# A Nanobody Against a Family I36 Peptidase Inhibitor

A phenylalanine on a target loop sat at the heart of this site, with acidic and polar neighbours on one side and prolines on the other. The target was a peptidase inhibitor family I36 protein from Streptosporangiales, possibly just one domain of it.

Here is the target: MNGIVRRVSLTVAGAAVAAGVTVPVSAAHADEPLPCPRIFGVLCVFTGPNGHGELRLFRHEEQFLAPPVRSAQNQSPLPWCLYRDPGFNGEHREIDRGQTIGDLGFHAHSARPGNCPA

And here is the starting nanobody: EVQLQASGGGFVQPGGSLRLSCAASGYTLTRRAFGWFRQAPGKEREFVSAINWLGVTYTYYADSVKGRFTISRDNSKNTVYLQMNSLRAEDTATYYCAPFKPPGTGVFRTSYKYWGQGTQVTVSS

Predicted starting complex, target first:
Amino acid sequence: MNGIVRRVSLTVAGAAVAAGVTVPVSAAHADEPLPCPRIFGVLCVFTGPNGHGELRLFRHEEQFLAPPVRSAQNQSPLPWCLYRDPGFNGEHREIDRGQTIGDLGFHAHSARPGNCPA
Amino acid sequence: EVQLQASGGGFVQPGGSLRLSCAASGYTLTRRAFGWFRQAPGKEREFVSAINWLGVTYTYYADSVKGRFTISRDNSKNTVYLQMNSLRAEDTATYYCAPFKPPGTGVFRTSYKYWGQGTQVTVSS
Repeated sequence: MNGIVRRVSLTVAGAAVAAGVTVPVSAAHADEPLPCPRIFGVLCVFTGPNGHGELRLFRHEEQFLAPPVRSAQNQSPLPWCLYRDPGFNGEHREIDRGQTIGDLGFHAHSARPGNCPA
Repeated sequence: EVQLQASGGGFVQPGGSLRLSCAASGYTLTRRAFGWFRQAPGKEREFVSAINWLGVTYTYYADSVKGRFTISRDNSKNTVYLQMNSLRAEDTATYYCAPFKPPGTGVFRTSYKYWGQGTQVTVSS
């Protein structure tokens, strides 16, 4: 079942009696692939969460992402670090090789290969 | 060689204003985004503001300066500005400007060699 569901399920909050249609609730799918081209060696990013918005592919650092990005899929052999501010500054989040992050938790304005600073 | 010259710093009392300028030589600003950064003694470099000219102009500010600082550019003078209003003691720093690489080029340019010497801003009562 886990591998079959590729979208957010709705939360059913109904107190409705009865003949009760239970609508499945799906959580955000941190493991689900984003709609990225199958290209090795890139960080695949989107301006919206969960692969929504504009797609971009990076092989190298990007010092200023405008518009910023909210989701990413690391198709490279290296970890990547995504930063809130341009020039690799501010809040950051590391994406391990092969990892998908459906929502970074902030708008990233820069990104580079390698581990995030401690 | 690309040369950037930040200027316009000085001594100012809290609540005052300064306008910093960053002039570039050796290339045209039309295909570059620019950022302002600052560093106080004993502290790490901190992002201040950025402007991107591609497509719709996009400006972005660190939370600590939103509503007080305004970044702008004048392509006819090949210059980026930072208008700093309502200055506070914590704004005291050396301010640097730097270009960002065009999107997707992949060439690393985070070294300070493009940023020059910076300009000192001192806010003190």

Numbering runs sequentially along each chain, with no antibody scheme. All the structures and binding effects here came from prediction, so take them as informed guesses rather than measurements.

That phenylalanine, the target's Phe64, was surrounded by the binder's Ala33, Ala50, Asn52, Tyr58 and Phe100. Framework residues Phe47 and Tyr60 covered target Asp85 and Pro86, while CDR3 met target Glu61 through Gln63. Each trial altered the incumbent, the best binder so far.

## 1. Ile51→Lys, Asn52→Leu, Thr110→Ser

It seemed that Ile51→Lys, Asn52→Leu and Thr110→Ser together were unfavorable to predicted binding. In CDR2, Asn52 had rested against target Phe64 and Ala66, and Ile51 had grazed Phe64. Thr110, in CDR3, had no stable partner. The variant could not be placed reliably, so no single substitution could be blamed. The starting design stayed.

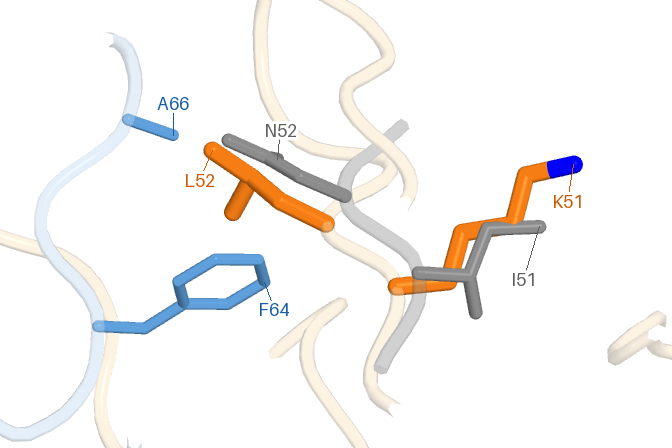
Asn52→Leu and Ile51→Lys near target Phe64 and Ala66, with old side chains gray, new ones orange and target residues blue. These views use one predicted model apiece and draw its polar contacts as dashes; the discussion ignores those that don't recur across predictions.

## 2. Ile51→Pro, Asn52→Tyr, Tyr58→Thr

Adding Ile51→Pro, Asn52→Tyr and Tyr58→Thr was expected to make binding much weaker. Tyr58 had spanned target Phe64, Ala66, Pro68 and His109, hydrogen-bonding to the histidine. Threonine probably lacked that reach, though proline's rigidity or the added bulk at 52 could also have hurt. No dependable pose emerged, and all three were dropped.

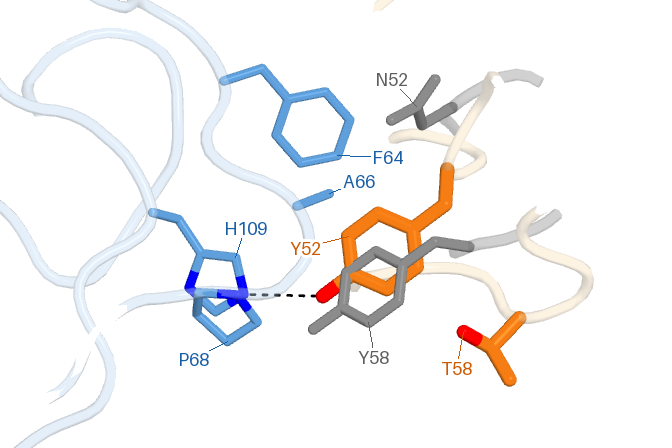
Asn52→Tyr and Tyr58→Thr beside target Phe64, Ala66, Pro68 and His109.

## 3. Phe100→Leu, Pro102→Gly, Lys113→Ile

With Phe100→Leu, Pro102→Gly and Lys113→Ile in CDR3, the binder was predicted to bind better. Leu100 kept the phenylalanine's contacts with target Gln63 and Phe64 but gave up Pro86, which the binder's Ala50 now touched. Gly102 brushed target Glu62 and Phe64, and Ile113 lay against Gln63 and Gly87. Neither predecessor had made steady contact.

The binder's Lys101 also gained a salt bridge to target Glu62 and a hydrogen bond to Glu61's backbone, while its Gly104 lost a backbone bond to Glu62. Perhaps a more flexible loop with a new hydrophobic contact settled better, but the credit belonged to the set. This became the incumbent.

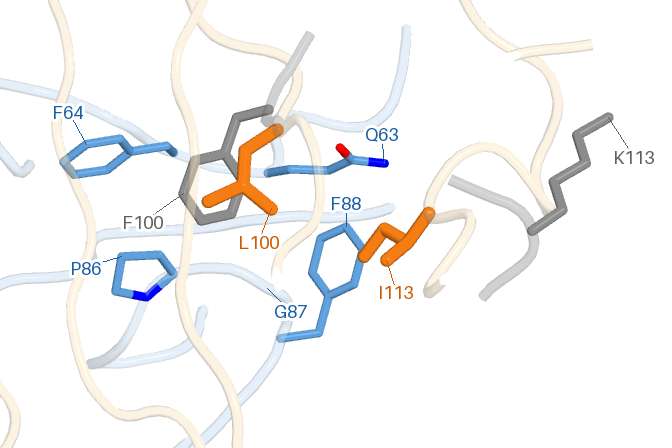
Phe100→Leu and Lys113→Ile with target Gln63, Phe64, Pro86, Gly87 and Phe88.

## 4. Lys101→Pro

Lys101→Pro was a large loss for modelled binding. Besides its links to target Glu61 and Glu62, this CDR3 lysine had made backbone-to-backbone hydrogen bonds with Gln63 and Phe64. Proline has neither a charge nor a backbone NH, so it probably undermined both kinds of attachment. The pose became uncertain, and lysine stayed.

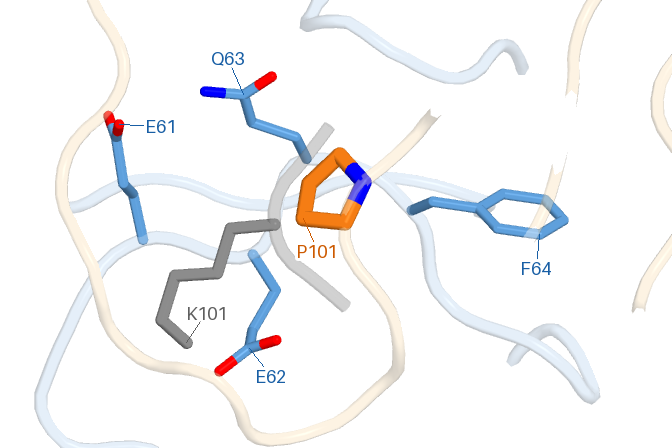
Lys101→Pro beside target Glu61, Glu62, Gln63 and Phe64.

## 5. Gly102→Ala

For Gly102→Ala, predicted binding moved in neither direction. The new methyl group leaned on target Phe64, which glycine had only skimmed. Meanwhile the binder's Asn52 lost target Ala66, and its Tyr58 lost the hydrogen bond to His109. These changes may have cancelled out. Glycine was kept.

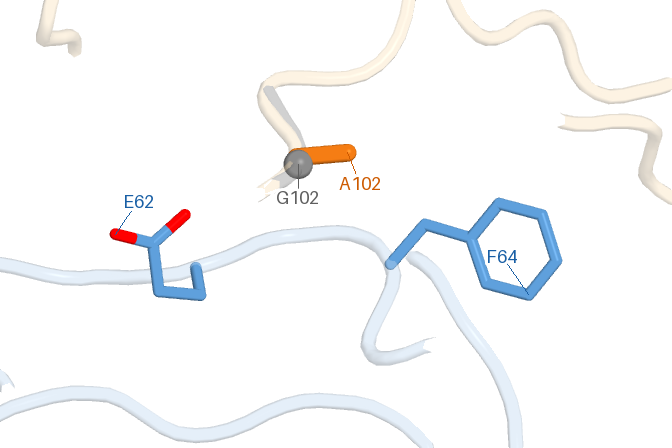
Gly102→Ala near target Glu62 and Phe64.

## 6. Gly102→Lys

Computed affinity following Gly102→Lys turned out far lower. Target Glu62 nearby might have welcomed a positive charge, yet the variant found no convincing pose. Since glycine, alanine and proline had all been accommodated here, a long, charged chain may simply not have fitted beside target Phe64. The incumbent stood.

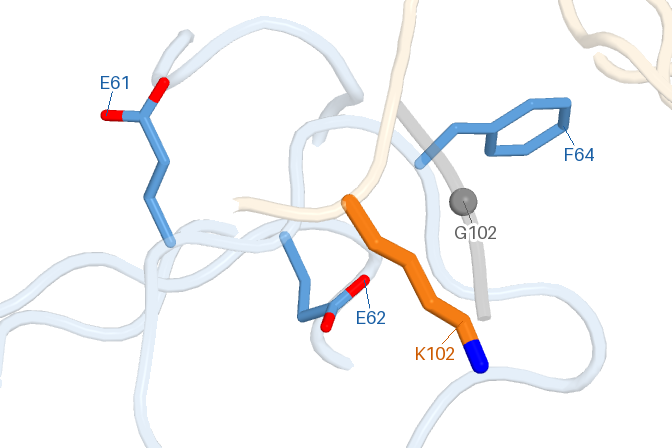
Gly102→Lys laid onto the earlier design's pose, near target Glu61, Glu62 and Phe64.

## 7. Tyr112→Gly

Tyr112→Gly, placed in the incumbent, appeared favorable to predicted binding. The CDR3 tyrosine had made only glancing contact with target Glu61 and Gln63, whereas glycine hydrogen-bonded to both through its backbone. The binder's Ser111 also settled against Glu61, although its Asn52 lost Ala66. Removing a side chain apparently let the main chain approach these polar partners. This became the incumbent.

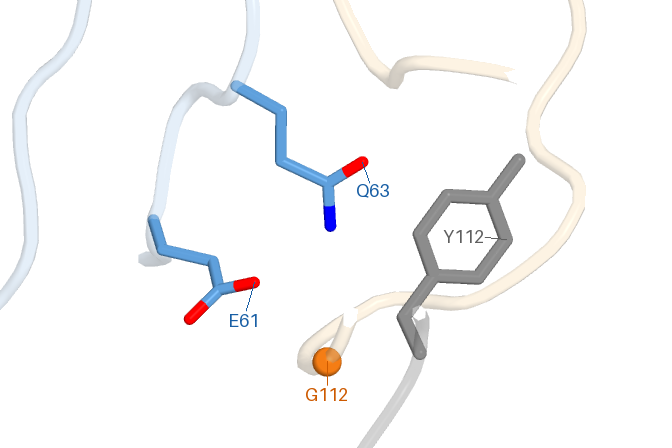
Tyr112→Gly beside target Glu61 and Gln63.

## 8. Lys101→Pro

Adding Lys101→Pro to this newer incumbent was expected to make binding much weaker. Lysine had still supplied the salt bridge to target Glu62 and backbone bonds to Gln63 and Phe64. With proline there was again no trustworthy pose, suggesting that Gly112's bonds could not compensate. Lysine remained.

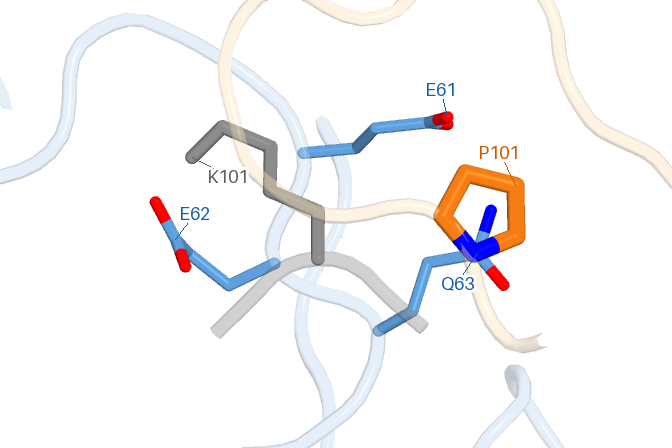
Lys101→Pro with target Glu61, Glu62 and Gln63.

## 9. Gly102→Ser, Pro103→Val, Gly112→Ala

With Gly102→Ser, Pro103→Val and Gly112→Ala, the binder was predicted to bind far worse. Pro103, in CDR3, had nestled against target Arg56, Phe58 and Leu65. Replacing its ring while adding side chains to both glycines could have reshaped the loop, but without a reliable pose the causes stayed entangled. None was kept.

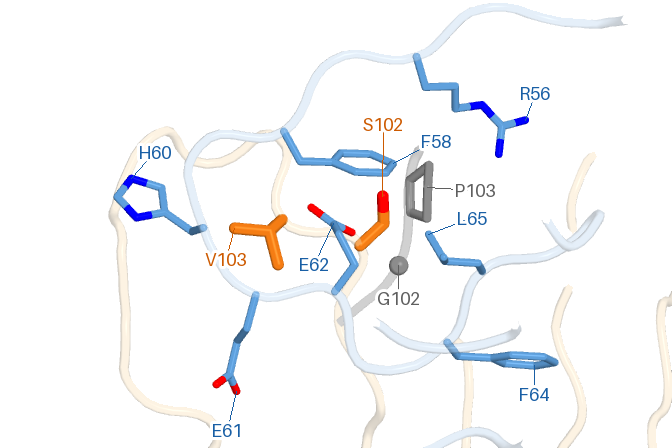
Pro103→Val and Gly102→Ser laid onto the earlier design's pose, near target Arg56, Phe58, Glu62, Phe64 and Leu65.

## 10. Leu100→Ile

Leu100→Ile was a heavy loss for modelled binding. Leucine had sat against target Gln63 and Phe64, and its isomer could not be positioned with confidence. Isoleucine branches right beside the backbone, unlike leucine or the earlier phenylalanine, so shape probably mattered as well as hydrophobicity. Leucine stayed.

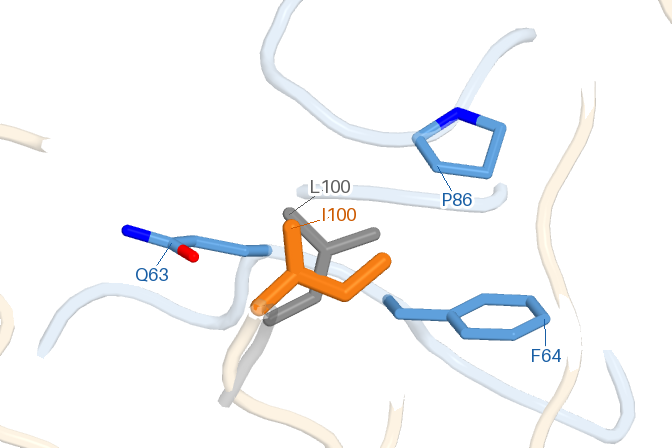
Leu100→Ile beside target Gln63, Phe64 and Pro86.

## 11. Trp53→Ala, Pro103→Ser, Thr110→Leu

For Trp53→Ala, Pro103→Ser and Thr110→Leu, predicted binding moved sharply downward. Position 53, in CDR2, had no steady target contact before or after, and Leu110 lost threonine's faint touch on target His60 and Glu61. Ser103 merely brushed target Arg56 and Glu62, abandoning Phe58 and Leu65.

Elsewhere, the binder's Ser111 and Gly112 lost their links to target Glu61, and its Phe47 lost a backbone bond to Asn89. The proline's removal was a plausible cause, though this trial did not isolate it. The incumbent held.

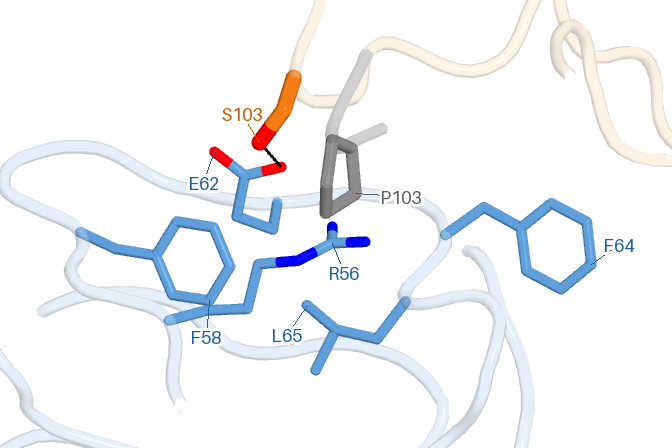
Pro103→Ser with target Arg56, Phe58, Glu62, Phe64 and Leu65.

## 12. Leu100→Arg

Computed affinity following Leu100→Arg turned out much lower. Leucine's contacts with target Gln63 and Phe64 gave way to an uncertain pose. Despite the glutamates nearby, this spot seemed to suit a hydrophobic group better than a long, charged one. Leucine was retained.

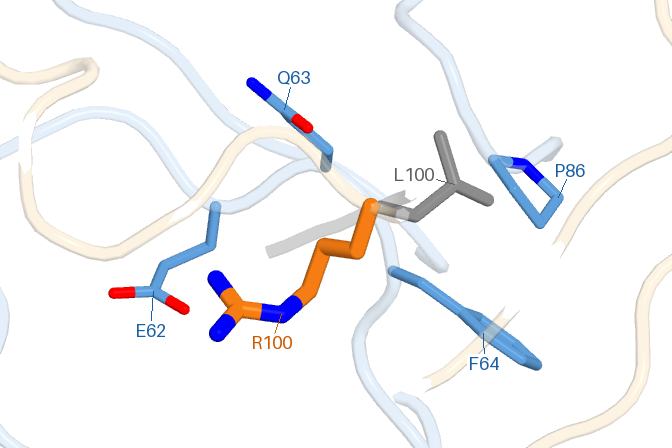
Leu100→Arg laid onto the earlier design's pose, near target Glu62, Gln63, Phe64 and Pro86.

## 13. Pro103→Ser

On its own, Pro103→Ser seemed strongly unfavorable to predicted binding. No credible pose survived, and this substitution alone could have accounted for trial 11. Serine presumably offered neither proline's stiffness nor its nonpolar surface for target Phe58 and Leu65. Proline stayed.

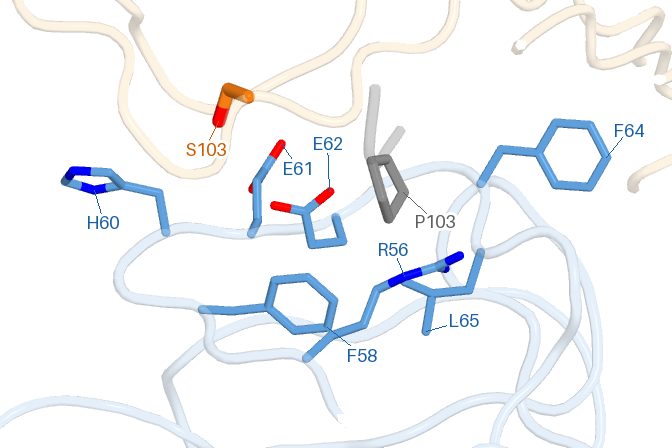
Pro103→Ser laid onto the earlier design's pose, near target Arg56, Phe58, Glu62, Phe64 and Leu65.

## 14. Thr110→Asn

Adding Thr110→Asn was expected to leave binding about the same. Both polar side chains just grazed target His60 and Glu61. The binder's Ser111 lost its contact with Glu61 at no evident cost, suggesting that both positions were peripheral. Threonine was kept.

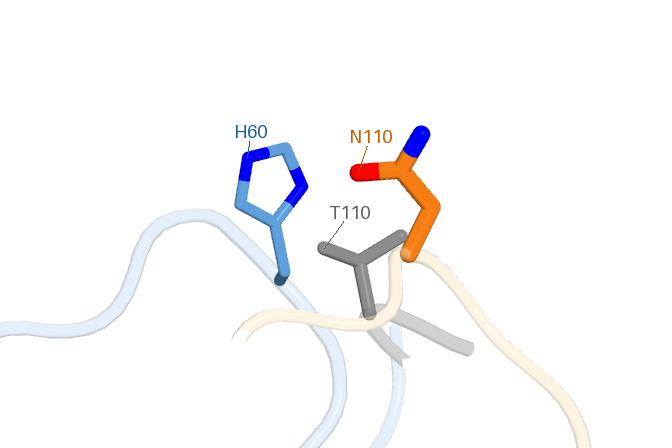
Thr110→Asn near target His60.

## 15. Gly112→Asp

With Gly112→Asp, the binder was predicted to bind far worse. Glycine's backbone bonds to target Glu61 and Gln63 dwindled to light contact. The binder's Ser111 also lost Glu61, and its Phe47 lost the backbone bond to target Asn89. As with tyrosine, a side chain probably hindered close approach, and this one added negative charge beside a glutamate. Glycine remained.

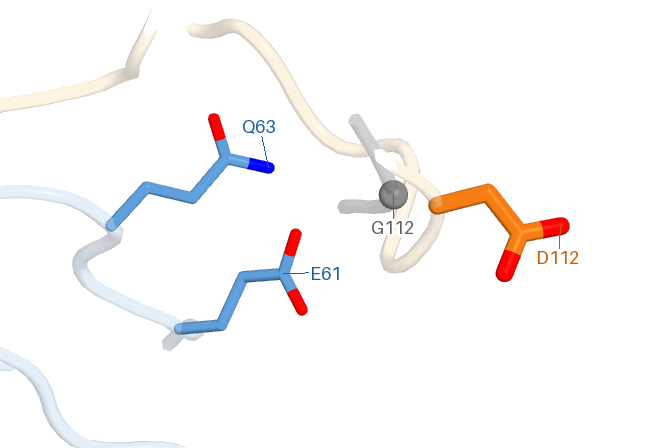
Gly112→Asp beside target Glu61 and Gln63.

## What the target wanted

The best design came from trial 7 and carried Phe100→Leu, Pro102→Gly, Tyr112→Gly and Lys113→Ile. It was predicted to bind far better than the start, with moderate confidence in the interface.

Its sequence was: EVQLQASGGGFVQPGGSLRLSCAASGYTLTRRAFGWFRQAPGKEREFVSAINWLGVTYTYYADSVKGRFTISRDNSKNTVYLQMNSLRAEDTATYYCAPLKGPGTGVFRTSGIYWGQGTQVTVSS

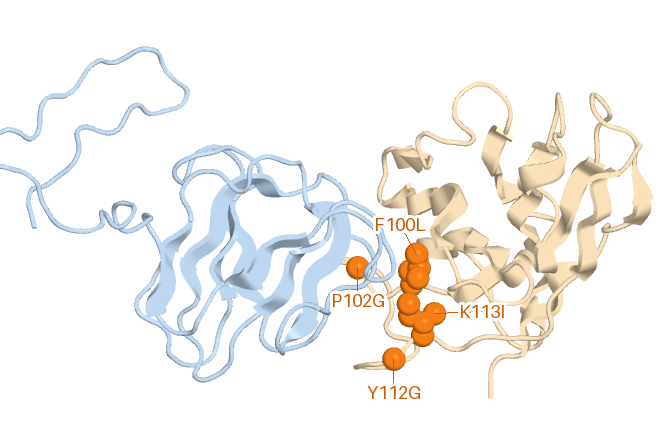
The whole final complex, with the target pale blue, the binder pale orange and side chains that differ from the start as orange spheres.

The predictions favored a binder that wrapped target Phe64 using Ala50, Asn52, Tyr58 and Leu100, and covered the Asp85 to Asn89 loop with the aromatic Phe37, Phe47 and Tyr60 alongside Ile113. Most of those positions were never tested singly.

The clearest preferences lay in CDR3: leucine at 100, lysine with its free backbone NH at 101, glycine or alanine at 102, proline at 103 against target Phe58 and Leu65, and glycine at 112 to bring the backbone to target Glu61 and Gln63. Position 110 accepted threonine or asparagine. The predictions argued against isoleucine or arginine at 100, proline at 101, lysine at 102, serine at 103, and tyrosine or aspartate at 112. Even beside the target's glutamates, they favored close fit over added positive charge.